The nanobody covers a largely helical surface of a MarR-type helix-turn-helix protein from Levilactobacillus, where hydrophobic side chains lie beside a short acidic stretch. All structures here are predictions, and every binding outcome is computed from them rather than measured.

Target sequence: MGMEFAFKNGIRGFSQRLHEVIDQLDDTDLGLLQVLLDIAVNPDQEITFKAIGEQLAVTPKELDHILMRLEHFGLITWQADPVQVAK

Starting nanobody: QVQLQESGGGLVQPGGSLRLSCAASGSLGLILAMGWYRQAPGKQREQVATIDLGVDTDYADSVKGRFTISRDNAKNTVYLQMNSLKPEDTAVYYCNADVLRGGGRRYDSWGQGTQVTVSS

Predicted complex (target, then binder):
Amino acid sequence: MGMEFAFKNGIRGFSQRLHEVIDQLDDTDLGLLQVLLDIAVNPDQEITFKAIGEQLAVTPKELDHILMRLEHFGLITWQADPVQVAK
Amino acid sequence: QVQLQESGGGLVQPGGSLRLSCAASGSLGLILAMGWYRQAPGKQREQVATIDLGVDTDYADSVKGRFTISRDNAKNTVYLQMNSLKPEDTAVYYCNADVLRGGGRRYDSWGQGTQVTVSS
Repeated sequence: MGMEFAFKNGIRGFSQRLHEVIDQLDDTDLGLLQVLLDIAVNPDQEITFKAIGEQLAVTPKELDHILMRLEHFGLITWQADPVQVAK
Repeated sequence: QVQLQESGGGLVQPGGSLRLSCAASGSLGLILAMGWYRQAPGKQREQVATIDLGVDTDYADSVKGRFTISRDNAKNTVYLQMNSLKPEDTAVYYCNADVLRGGGRRYDSWGQGTQVTVSS
């Protein structure tokens, strides 16, 4: 399953918001944020739940939950792509 | 743990240029900022240049206009382009990363340093 994401209000807005919620984020939240930052600078790289989940050692359900947390905190926006993304 | 590897130091003539590189590797935490510090013999370590996630930079007054920090986020690598080098720039240059861990915990990671010598 593929996905699209963006840092809310650009990288500067993301950085400002991050400092506001910094104490509420756990290591897994931060791990996902680092992965998303790495992806943002490699636009040729397809992103899938499977690839991200394997890198973070989390299940698809856990990954969905983390993405929802990060969106709730106002750090990112995201949505799942249709399942026809690369096999 | 975040690990830092510097490269690019050396011996150069006054007025010359060098480009330092610092690559971050390892898995735990989010790198909030990276930067360069330097220490000359008998002196305190001083900030040279830093760059954060928002790409905001900060420079020591003594290097403004001569040094440029940049970041390649794809590789978690920072560069320090040093132009118009002076003998006073002679020092060991250290890379630093400000790393965030869960619960708001933060730590600095440091490289081993690379020697820059500006001499005739």

Numbering is sequential along each chain, and residues are the nanobody's unless assigned to the target. Each candidate is built on, and compared with, the best design so far, called the template.

Initially, CDR1 rests L30 against target L30, L33 and Q34, and the I31 backbone hydrogen-bonds to target Q34. D56 in CDR2 forms a salt bridge with target R12, while framework N73 and A74 meet target V41. In CDR3, L100 covers target I22 and L30, R101 pairs with target D27, and the G102 and G103 backbones hydrogen-bond to target D27 and L25, respectively.

The predicted effect of G102S is unfavorable for binding. The glycine's backbone bonds to target D27, and with serine the nanobody cannot be placed reliably. A side chain may disturb this turn of CDR3, but no dependable contacts show how.

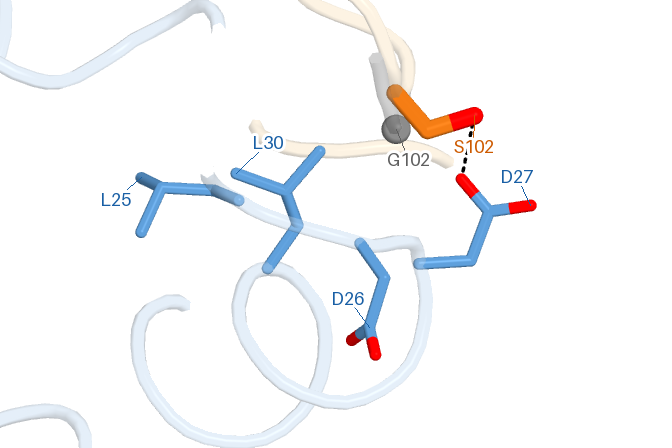
G102S beside target L25, D26, D27 and L30, with the old side chain in gray, the new one in orange and target residues in blue. Here and below, any dashes link polar atoms that lie close in one sampled model; the text goes by what most predictions agree on, which may be fewer bonds.

Introducing L100H/G102H/G104D is expected to lower binding sharply, and no dependable complex emerges. The candidate puts a more polar ring where leucine meets target I22 and L30, crowds position 102, and adds an acid near target D23. Any of these could contribute.

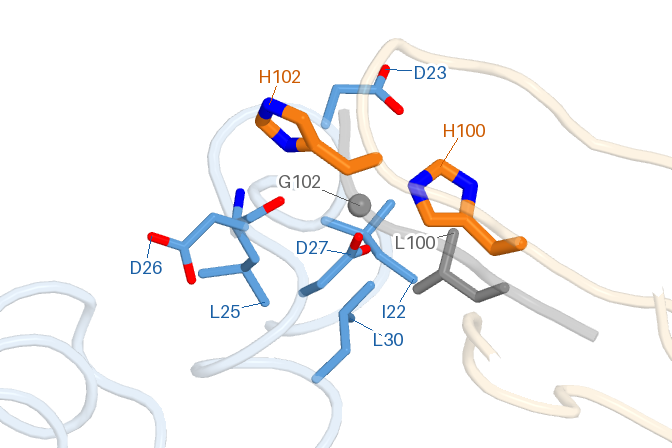
L100H and G102H near target I22, D27 and L30.

Engineered into the template, L53A loosens predicted binding. This CDR2 leucine only grazes target I11, F14, S15, L18 and L37, yet alanine leaves the binding mode uncertain. Even light coverage of this mostly hydrophobic patch appears useful.

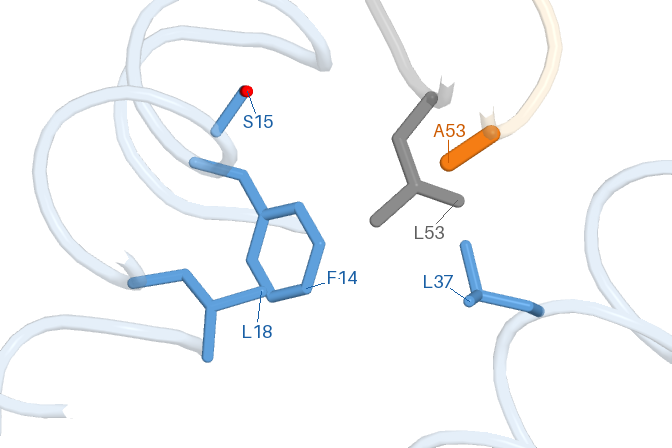
L53A facing target F14, S15, L18 and L37.

Binding is modelled for L30R, which hurts it severely. Leucine nestles among target L30, L33 and Q34, whereas arginine yields no reliable arrangement. A long, charged side chain probably fits this largely nonpolar site poorly.

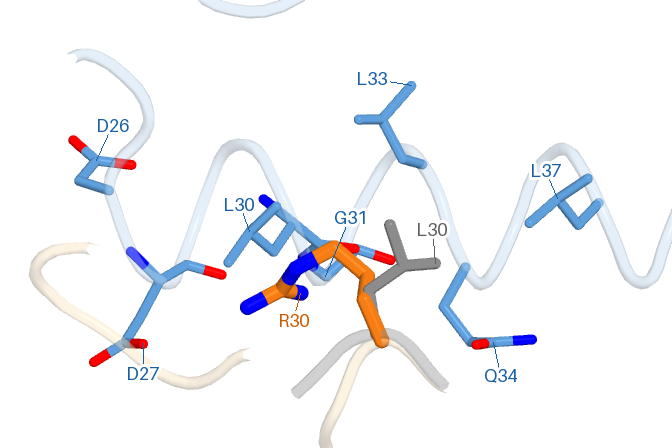
L30R, laid onto the earlier design's pose, near target L30, L33 and Q34.

For D56Y/R105Y, the computed effect on binding is favorable, and this candidate becomes the template. Y56 gives up the salt bridge to lie against target I11 and R12 and hydrogen-bond to the latter's backbone. L53 now settles onto target I11 and L37, and framework R71 gains a salt bridge with target D38. Position 105 loses its faint contact with target D27. The aromatic ring at 56 is the likelier cause, although the changes are not separated.

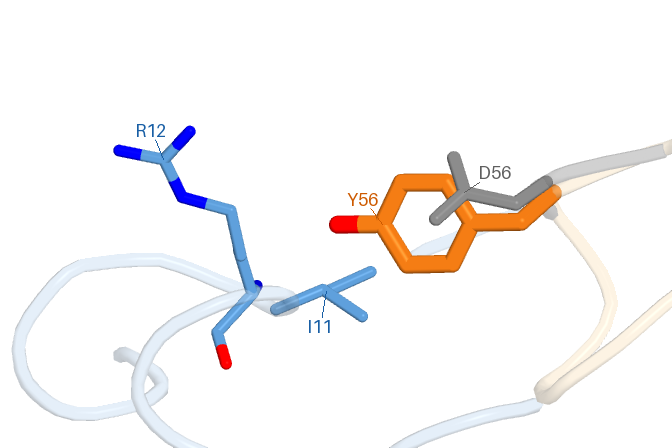
D56Y beside target I11 and R12, with the old binder laid onto the new pose.

Introducing Y56S is predicted to lower binding. Serine makes no lasting contact where tyrosine covers target I11 and R12, and L53 loses its hold on target I11 and F14. A hydroxyl alone seems insufficient, and the ring may help seat the rest of CDR2.

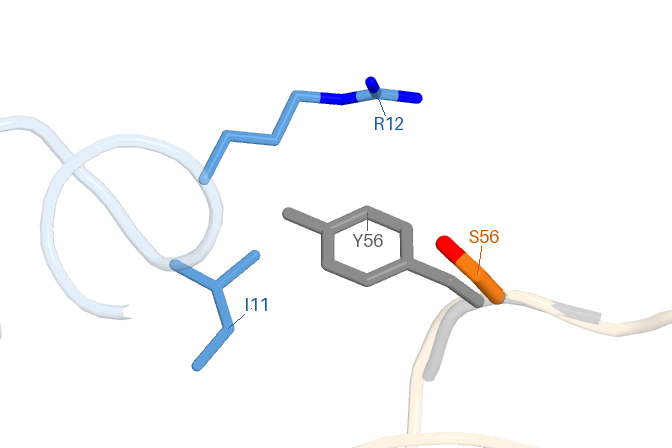
Y56S next to target I11 and R12.

Built into the template, D98E/G102S/G103R weakens modelled binding. Position 98 stays off the interface, the backbone bonds to target D27 and L25 survive, and S102 adds contact with target D26. The contacts do not explain the loss, though the loop may prefer the conformational freedom of glycine.

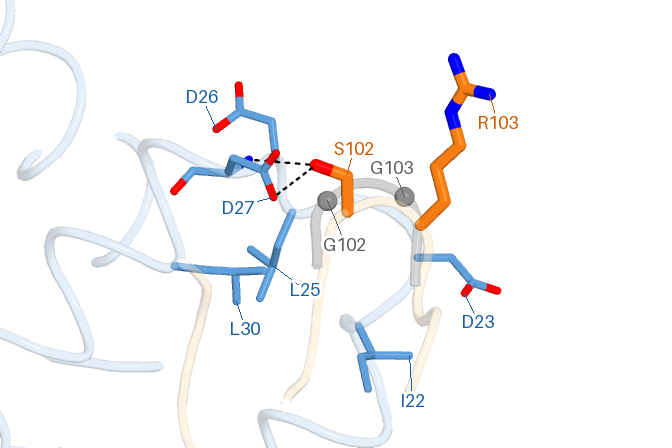
G102S and G103R along target L25, D26 and D27.

Binding is computed for L53F/G104E, which hurts it. F53 retains target I11, F14 and S15 but loses target L37, and Y56 loses its hydrogen bond to target R12. E104 presses against target I22 and D23, which glycine only brushes, so repulsion between the acids is a plausible cost.

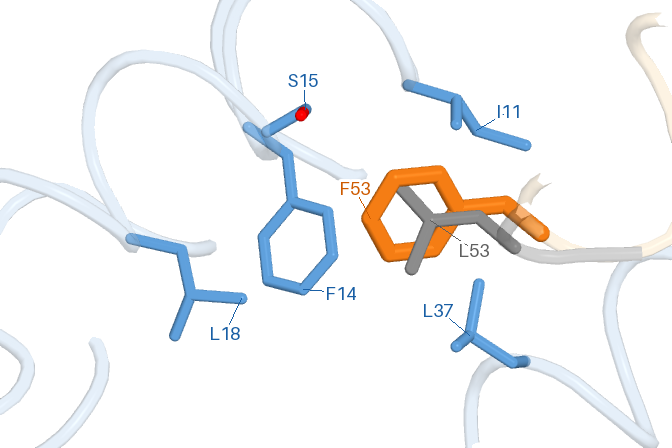
L53F among target I11, F14, S15, L18 and L37.

The predicted effect of L53I/Y56D/G102S is strongly unfavorable, with no trustworthy placement of the nanobody. The candidate alters the branching at 53, withdraws the ring from target I11 and R12, and repeats a serine that fares poorly alone. Their shares of the loss cannot be resolved.

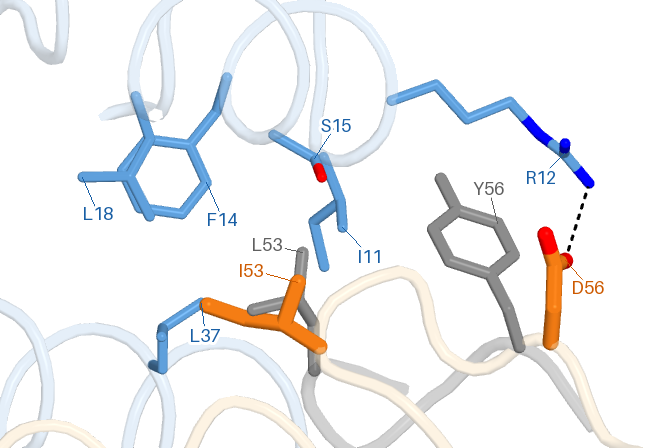
L53I and Y56D near target I11, R12, F14 and L37.

Introducing L30Y is expected to reduce binding greatly. The leucine's fit against target L30, L33 and Q34 gives way to an undefined binding mode. Since arginine behaves similarly, the site may exclude extra bulk or a polar tip, whether charged or not.

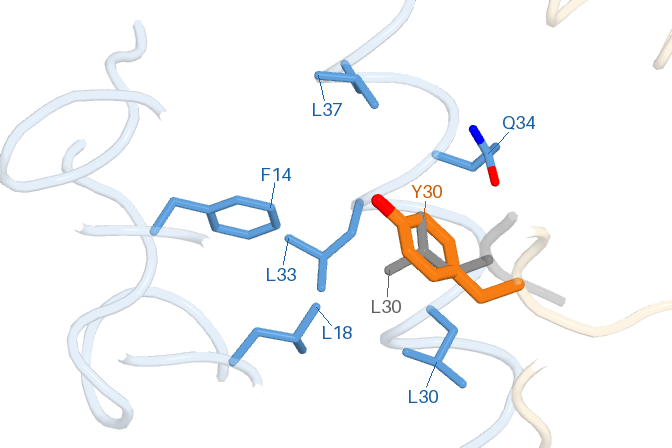
L30Y near target L30, L33, Q34 and L37.

Engineered into the template, I31L/L53F roughly preserves predicted binding and is not carried forward. L31 keeps the backbone bond to target Q34, and F53 keeps the leucine's partners while adding target L18. Phenylalanine thus seems tolerated at 53, which points tentatively to the glutamate as the liability in L53F/G104E.

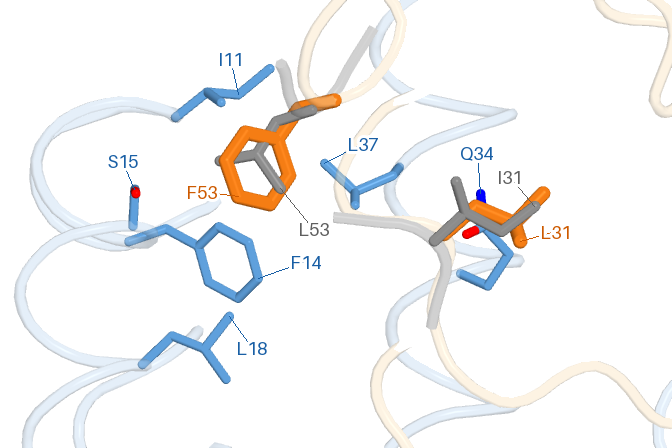
I31L and L53F with target I11, F14, L18, Q34 and L37.

Binding is modelled for G29V, which helps it, and the change joins the template. Glycine skims target L30 and Q34; valine extends that light contact to target D27 and G31, while neighboring L28 comes to rest on target D27. Because its own contacts remain weak, valine may act mainly by shaping CDR1.

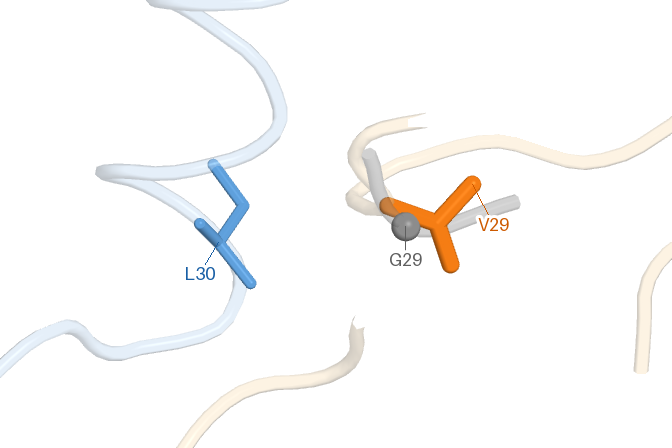
G29V beside target L30.

For V55E/L100V, the computed effect on binding is unfavorable. Glutamate keeps only marginal contact with target I11, and the shorter V100 holds target I22 and L30 but no longer reaches target L18. L53 and Y56 also slip from target I11, and R71 loses its bridge to target D38. Both changes plausibly erode hydrophobic coverage.

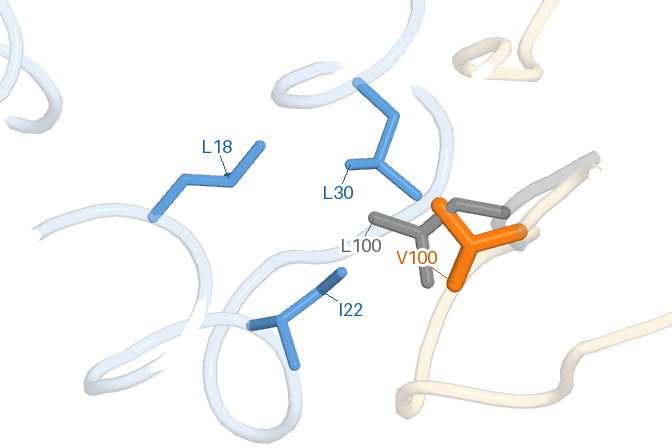
L100V facing target L18, I22 and L30.

Introducing L30W/Y56N/L100S is predicted to lower binding steeply, leaving no credible complex. Tryptophan may overfill the site by target L33, asparagine lacks the ring that covers target I11 and R12, and serine offers little to target L18, I22 and L30. No single change can be blamed.

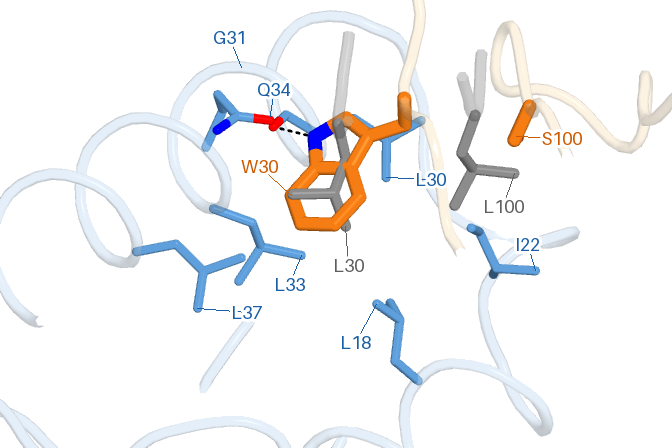
L30W and L100S near target L18, I22, L30, L33 and Q34.

Built into the template, I31Y/D58N/Y105R tightens predicted binding, and all these changes are carried forward. Y31 keeps the backbone bond to target Q34 and now also lies against that residue. N58 stays off the interface, while the restored R105 lightly contacts target D27. Both the added ring and a more positive charge near an acidic surface could help, but neither is isolated.

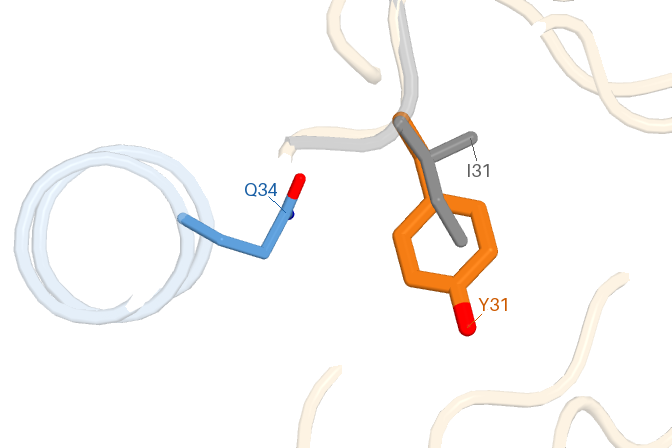
I31Y beside target Q34.

Binding is computed for G103L/R105S, which hurts it badly. L103 trades the main-chain bond to target L25 for glancing contacts with target I22, D23, L25 and D26, and S105 loses touch with target D27. Farther away, Y31 and V55 lose their packing against target Q34 and V41, respectively, suggesting that a disturbed CDR3 shifts the wider interface.

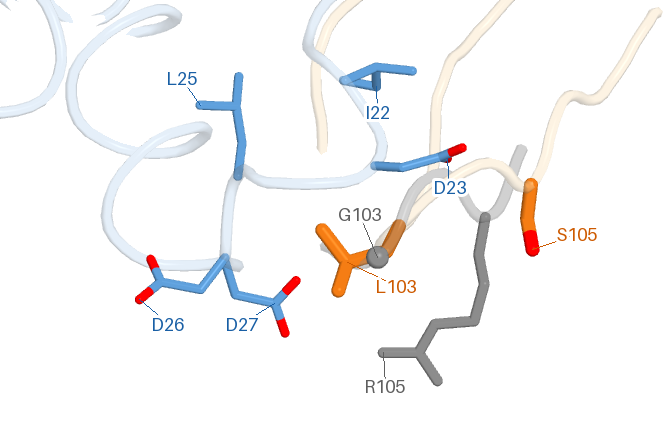
G103L and R105S along target I22, D23, L25, D26 and D27.

The predicted effect of L28Y/L100E/G102L is highly unfavorable, and the nanobody finds no reliable position. Glutamate brings a charge to the site formed by target L18, I22 and L30, while the other changes add bulk beside target D27. Charge burial and crowding are both possible causes.

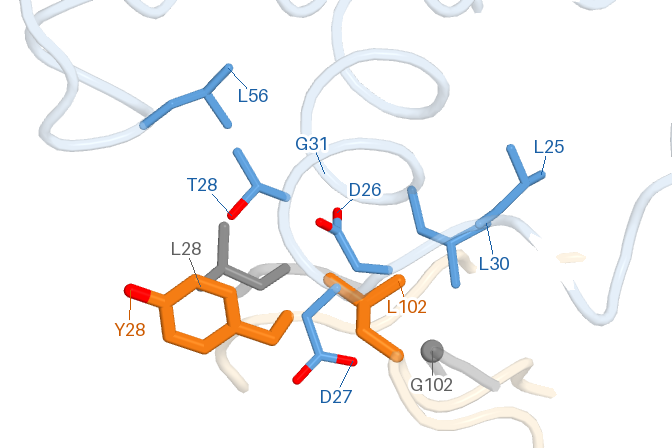
L28Y and G102L, laid onto the earlier design's pose, near target D26, D27, T28 and L30.

The best design overall carries G29V/I31Y/D56Y/D58N, with position 105 back at its original arginine. Its interface is modelled with confidence, and it is predicted to bind far better than the starting nanobody.

Final sequence: QVQLQESGGGLVQPGGSLRLSCAASGSLVLYLAMGWYRQAPGKQREQVATIDLGVYTNYADSVKGRFTISRDNAKNTVYLQMNSLKPEDTAVYYCNADVLRGGGRRYDSWGQGTQVTVSS

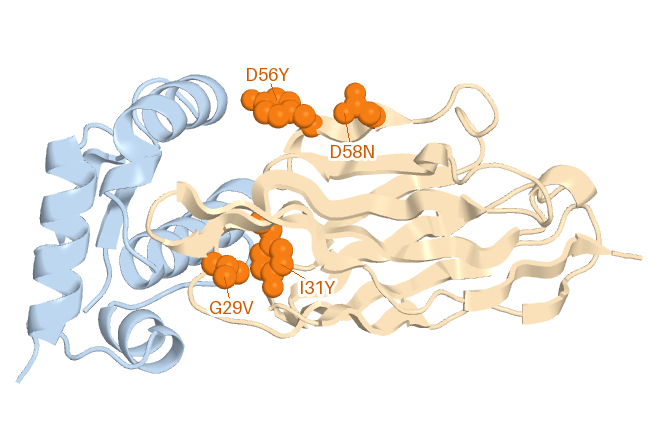
The whole final complex, with the target in pale blue, the binder in pale orange and side chains that differ from the start as orange spheres.

The predictions favor well-fitted nonpolar side chains over the target's helices: leucine at 30 against target L30, L33 and Q34, and leucine at 100 across target L18, I22 and L30. Around target I11, they favor leucine at 53 (with phenylalanine apparently tolerated), valine at 55, and tyrosine at 56, which also covers target R12. CDR1 does best with valine at 29, alongside L28 on target D27 and Y31 on target Q34. The polar anchors are salt bridges from R101 to target D27 and from R71 to target D38, plus hydrogen bonds from N73 and the backbones of 31, 102 and 103, with glycine preferred at the last two. The predictions disfavor bulky or charged residues at 30 and small ones at 53 or 56. Less certainly, since the evidence comes from combined changes, they also argue against shorter or polar residues at 100 and acids at 55 or 104.